# Substitutions in a nanobody designed against RecQ-mediated genome instability protein 2

The target is RecQ-mediated genome instability protein 2 from Acanthomorphata: MNTATGERKRPPPVKVLSGQLRTAKENRGKADSGDGWSVKLGKGRSLAVSLVWMQGTVVEVQIDRNTVLLMDETGTFGVQGVNSIPKGKPCLSQGKYVMVMGVILAVSPEPVIRAVKMADLSELAALHRRMWKLEVEELQQLLA

The starting nanobody, numbered sequentially along its chain, is: EVQLVESGGGLVQAGGSLRLSCVASGIGANLNYMAWYRQPPGNERDWVATIVNTYINYADSVKGRFTVSRDNAKNTLYLQMNSLEPEDTATYYCWDYYRNIWGQGTLVTVSS

Here is the predicted structure of the unmutated complex.
Amino acid sequence: MNTATGERKRPPPVKVLSGQLRTAKENRGKADSGDGWSVKLGKGRSLAVSLVWMQGTVVEVQIDRNTVLLMDETGTFGVQGVNSIPKGKPCLSQGKYVMVMGVILAVSPEPVIRAVKMADLSELAALHRRMWKLEVEELQQLLA
Amino acid sequence: EVQLVESGGGLVQAGGSLRLSCVASGIGANLNYMAWYRQPPGNERDWVATIVNTYINYADSVKGRFTVSRDNAKNTLYLQMNSLEPEDTATYYCWDYYRNIWGQGTLVTVSS
């Protein structure tokens, strides 16, 4: 018995841009424990996604200090629950460049994810920012 | 209570320009996190641009043609739209993130 009956393994995170989340379709109406989101990968392909890897510049740390707003090349997205990350969060302030892994909570009017892991990439932010779209496209090509 | 009112829409020929305004009124109004969306006839609302503090980003379809600006003294958000195309025909809405409120919209029609 390799997997317990009824147990669901978390799929590996998928690299995405915020704009791809904005057009994602939710499967919520079925009231099952399915993945929840279908993200278009370009050229008519799509992928079921719930755990994502994203990067962005911190453009706002909200008053509750538990939500931050990030901006990537394709838009803005919210990151909730940063104080609940088991290994802790990096120091977050406007202008920091970060990587975040999280679970999609909403896609409209702006995408929102719940943070699972975050890392500060600010030391090489220009390089990370320049390469991120290519990294997203490369991984998504391999998953298609 | 904060209210948003868009204006400046109208009929314009392809290649033309319009400037939309979104005036925020009411106690506590501010424009720190605002966005422009548009809803083409018979379609869902599409993201156009966002301004958060000093950061601005645009949808790919409007980059280089549209510019967002803000005049805090007038509590007004602007969308300057240049090189308009028929595909830009839509009702344009401003959105206040923190209050989660929308304006009534202003219609832009771009004829070929």

Every structure and binding outcome here comes from computation rather than experiment.

## N to Q at position 57

Binder N57, in CDR2, rests against target M71 and hydrogen-bonds to the backbone of target D72 and E73. With Q here, the mutant is predicted to bind more strongly than the starting design and becomes the baseline.

Q57 keeps the M71 contact and the D72 bond, and now lies against E73. Its extra methylene may let it cover more surface.

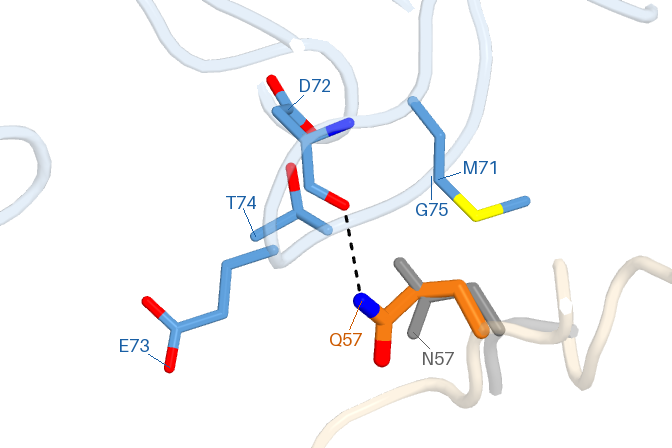
N to Q at position 57, with the old side chain gray, the new one orange and target residues M71 to G75 blue. Dashes in these pictures mark polar contacts in a single prediction; the text goes by what most predictions agree on, which may be fewer bonds.

## Y to E at position 97

Binder Y97, in CDR3, sits against target L69. The predicted effect of E on affinity is strongly detrimental, so Y stays.

The mutant cannot be placed reliably on the target. A likely difficulty is that it trades a ring suited to leucine for a negative charge near target E110.

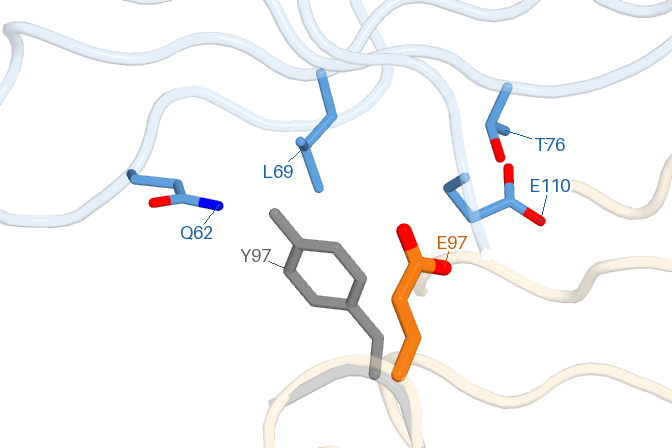
Y to E at position 97, overlaid on the baseline pose, with target Q62, L69, T76 and E110.

## V to Y at position 52, Y to W at 55, Y to K at 98

In CDR2, binder V52 touches target V59, while Y55 contacts target V59, M71 and Q94 and bonds to the G95 backbone. In CDR3, Y98 hydrogen-bonds to target E60 and leans on Q62. Changing all three severely impairs modelled binding, and none is kept.

No dependable binding arrangement emerges. Larger rings may crowd CDR2, but the substitutions cannot be judged separately.

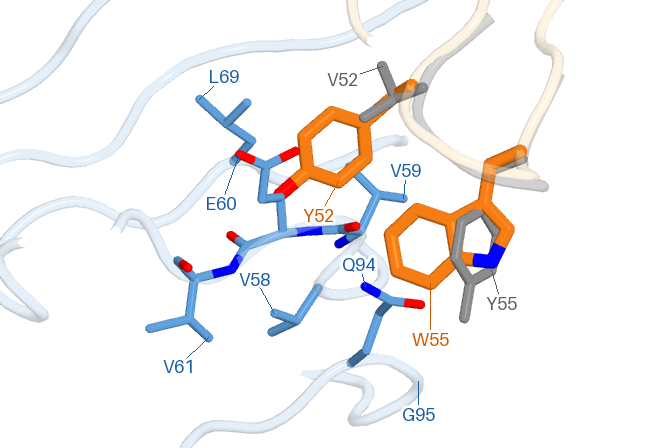
Y to W at position 55 and V to Y at 52, near target V59, E60, L69, Q94 and G95.

## Y to R at position 97

Binder Y97 still contacts target L69. With R in its place, computed affinity increases, and this mutant becomes the baseline.

R97 keeps the L69 contact and reaches target E110 to form a salt bridge. Arginine probably fits because its hydrocarbon stem suits the leucine while its charged tip suits the acid. The gain comes despite lost hydrogen bonds from binder Y37 to target E110 and binder N53 to target E60.

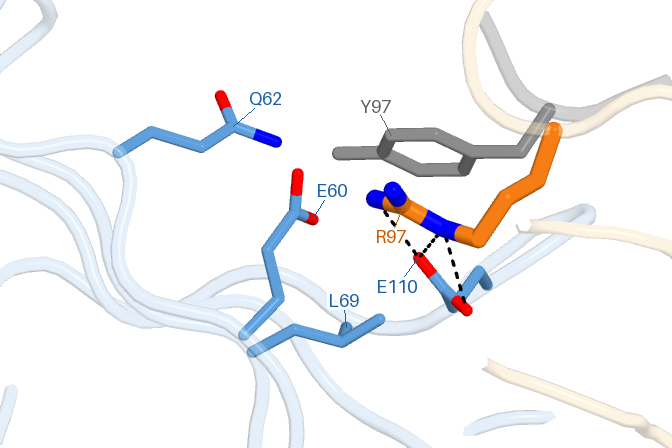
Y to R at position 97, with target E60, Q62, L69 and E110.

## G to N at position 28

Binder G28, in CDR1, makes no lasting contact with the target. With N in place, the binder is expected to bind about the same, and the baseline keeps G.

N28 also stays clear of the target. A salt bridge appears elsewhere, between binder D60 and target K133, without evident benefit.

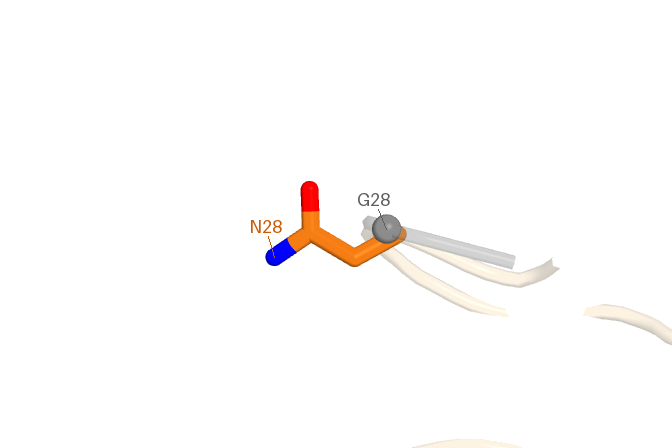
G to N at position 28, with no target residue close enough to draw.

## R to T at position 97

Binder R97 contacts target L69 and pairs with target E110. The T mutant is predicted to bind far more weakly than the baseline, so R stays.

T97 holds no stable contact, and the binder shifts. Binder T50 and V52 now meet target M71, while V52 leaves target L69, Y33 leaves target E60, and E44 loses its salt bridge to target K25. Threonine seems to lack both the reach and the charge to stand in for arginine.

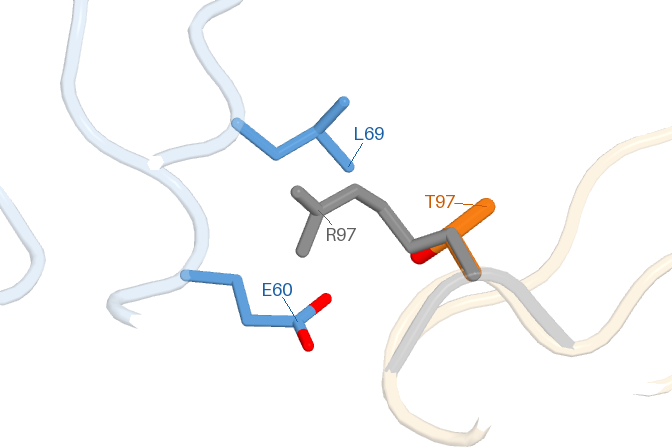
R to T at position 97, with the old binder overlaid on the new pose beside target E60 and L69.

## N to G at position 32, V to L at 52, T to S at 54

Binder V52 lies against target V59 and L69, whereas N32 in CDR1 and T54 in CDR2 have no consistent partner. The combined effect on computed affinity is highly detrimental, and the baseline stands.

There is no trustworthy complex to inspect. Position 52 is the natural suspect, though this mutant alone cannot establish that.

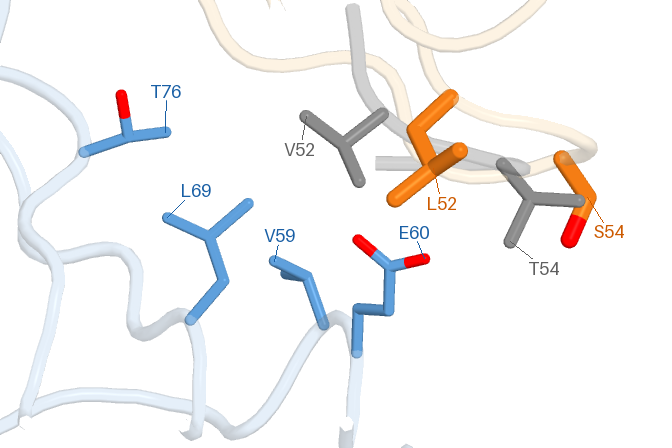
V to L at position 52 and T to S at 54, near target V59, E60, L69 and T76.

## V to L at position 52

Here the only change is to binder V52, the neighbour of target V59 and L69. What follows is a large impairment of predicted binding, so V stays.

Again the binder finds no reliable placement. Leucine is enough to cause this without the other two substitutions, perhaps because it is too long for a site that fits valine's compact shape.

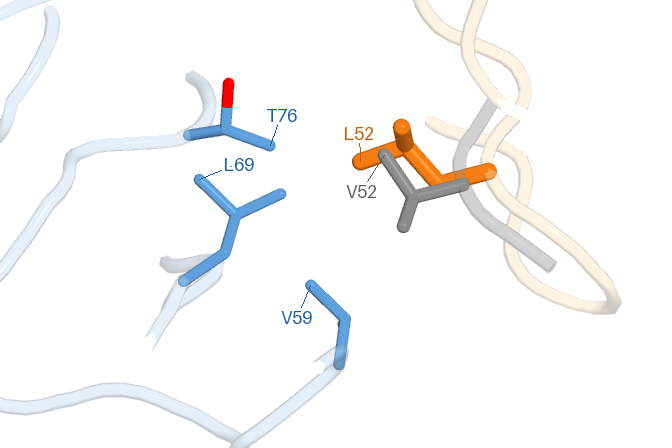
V to L at position 52, with target V59, L69 and T76.

## V to I at position 52, N to R at 53, T to G at 54

Binder V52 contacts target V59 and L69, N53 bonds to the V59 backbone, and T54 has no regular contact. In this mutant, modelled affinity falls far below the baseline, and all three substitutions are dropped.

I52 retains valine's partners and R53 forms a salt bridge with target E60, but the backbone bonds from position 53 to target V59 and from binder Y55 to target G95 disappear. Those losses or a looser glycine-containing loop could matter, although the contacts do not clearly explain so large a drop.

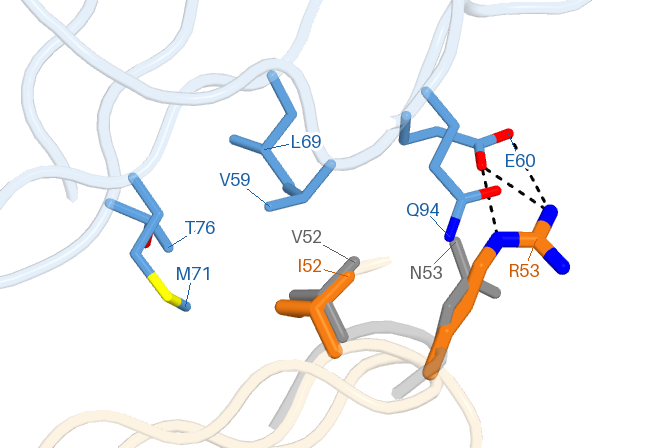
V to I at position 52 and N to R at 53, near target V59, E60, L69, M71 and Q94.

## Y to R at position 33, I to M at 56, Q to T at 57

Binder Y33, in CDR1, rests on target E60. In CDR2, I56 grazes target M71, and Q57 contacts target M71 and E73 and bonds to the D72 and E73 backbone. With all three substitutions, the binder is predicted to bind better and becomes the baseline.

R33 adds a salt bridge to its E60 contact, M56 still only brushes M71, and T57 gives up the backbone bonds to sit against target M71 and G75. Elsewhere, binder Y37 bonds to target R22, V52 meets target E60 and Y98 meets target Q62, while binder E44 loses its bridge to target K25. Charge pairing at 33 is an appealing explanation, but it is not isolated here.

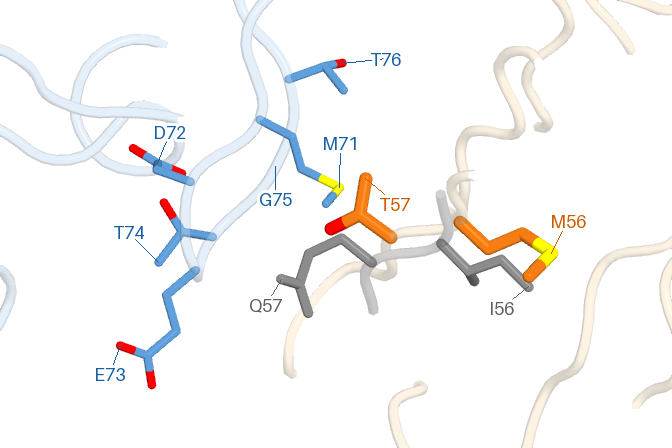
Q to T at position 57 and I to M at 56, beside target residues M71 to T76.

## V to F at position 52

Binder V52 now nestles among target V59, E60 and L69. The F mutant is computed to bind much more weakly than the baseline and is discarded.

Its position on the target is uncertain. As with leucine, added hydrophobic bulk probably exceeds the available room.

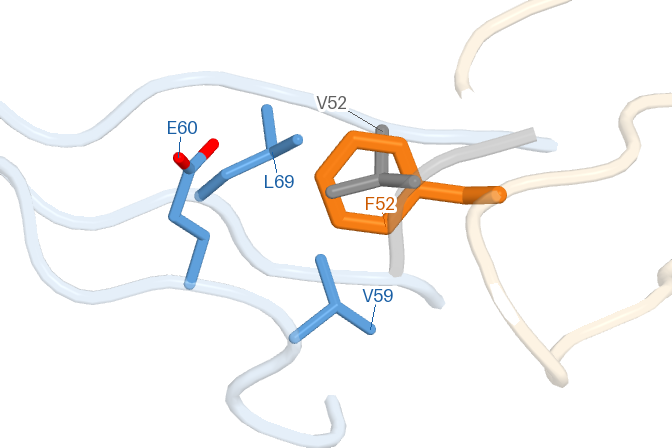
V to F at position 52, with target V59, E60 and L69.

## N to H at position 53

Binder N53 hydrogen-bonds to target Q94 and the V59 backbone. Essentially no effect on affinity is expected from H, and the baseline keeps N.

H53 instead touches and hydrogen-bonds to target E60. One set of polar contacts apparently compensates for the other.

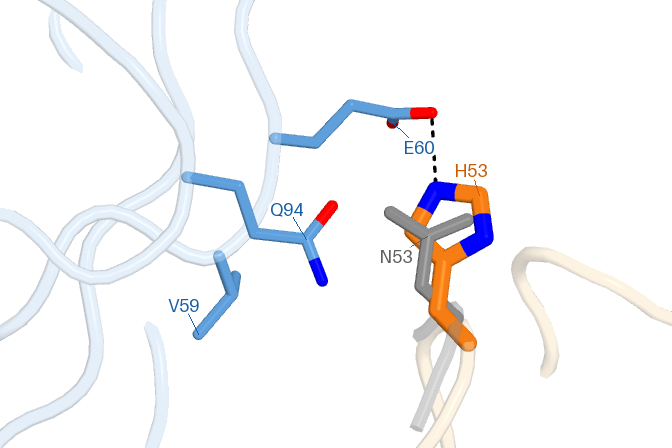
N to H at position 53, with target V59, E60 and Q94.

## Y to R at position 55

Binder Y55 spreads across target T57, V59, M71 and Q94. Changing it to R sharply impairs predicted binding, so Y stays.

No convincing pose remains. A flexible, charged side chain is probably a poor replacement for a flat ring on this partly nonpolar patch.

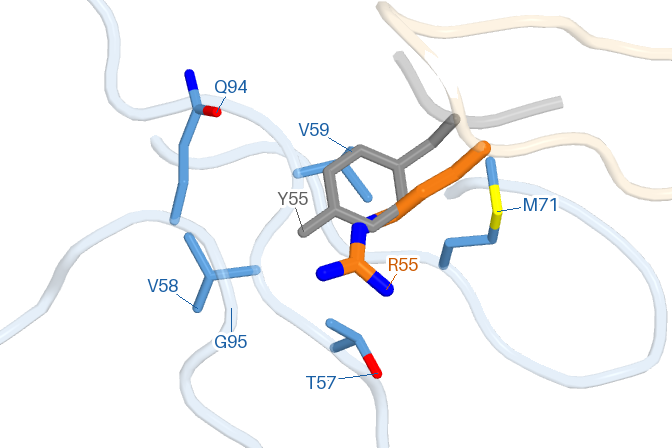
Y to R at position 55, near target T57, V59, M71 and Q94.

## M to I at position 56

Binder M56 makes only glancing contact with target M71. With the original I restored, computed affinity roughly matches the baseline, which retains M.

I56 has no persistent contact. This suggests that the earlier triple mutant owes its gain to position 33, position 57 or both.

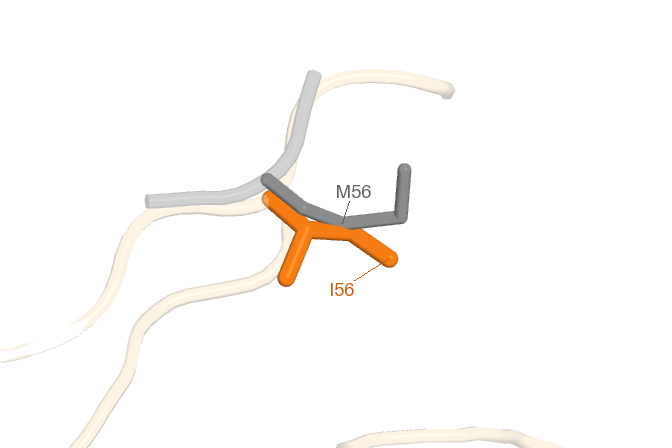
M to I at position 56, with no target residue near enough to show.

## Y to R at position 55, M to Y at 56, R to E at 97

Binder Y55 covers target T57, V59, M71 and Q94, M56 skims target M71, and R97 engages target L69 and E110. With these substitutions in place, the binder is expected to bind far worse, and none is carried forward.

The complex cannot be modelled with confidence. That is consistent with R55 and E97 each faring badly alone, while the role of Y56 remains unknown.

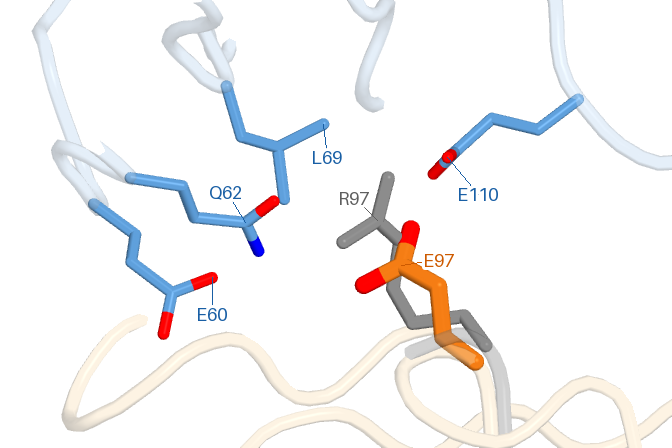
R to E at position 97, overlaid on the baseline pose, with target E60, Q62, L69 and E110.

## Y to S at position 55

This substitution removes the binder ring that lies over target T57, V59, M71 and Q94. The mutant is predicted to bind far more weakly than the baseline, so Y stays.

S55 still touches V59 and M71 but loses the other partners. Binder Y98 also loses its contact with target Q62 and its backbone hydrogen bond to target R65. Serine is probably too small to cover the patch, which may loosen the interface farther away.

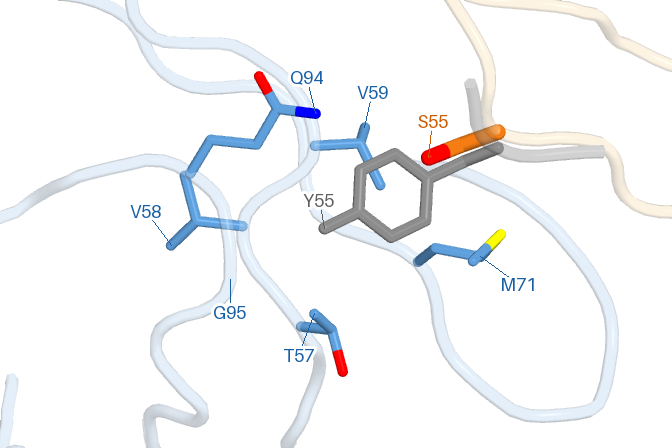
Y to S at position 55, near target T57, V59, M71 and Q94.

## The final design and what this target wants

The best design carries Y to R at position 33, I to M at 56, N to T at 57 (by way of Q) and Y to R at 97. It is predicted to bind far better than the start, with a confidently modelled interface.

Its sequence is: EVQLVESGGGLVQAGGSLRLSCVASGIGANLNRMAWYRQPPGNERDWVATIVNTYMTYADSVKGRFTVSRDNAKNTLYLQMNSLEPEDTATYYCWDRYRNIWGQGTLVTVSS

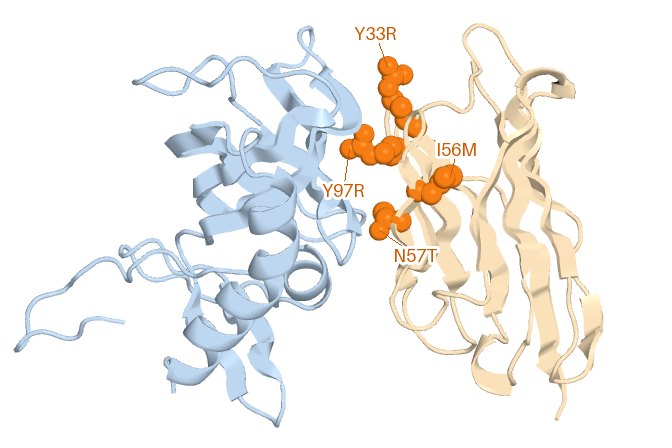
The final complex, with the target pale blue, the binder pale orange and side chains that differ from the start as orange spheres.

The predictions favor long, positive side chains at particular spots facing the target's acids. The clearest case is binder R97, which spans target L69 and E110. Binder R33 opposite target E60 fits the same idea, although its contribution cannot be separated from that of binder T57 against target M71 and G75.

In CDR2, they favor a compact valine at 52 and a tyrosine at 55, both around target V59. Position 53 accepts N or H, and 56 accepts I or M. Binder Y98 reaches target Q62, D64 and R65 but is never varied alone. Other modelled contacts go untested: binder Y37, W95 and W102 around target P109, binder W47 against target R22, T74 and G75, and binder K63 at the target E73 backbone.

The predictions argue against larger residues at 52, R or S at 55, and an acidic or short side chain at 97.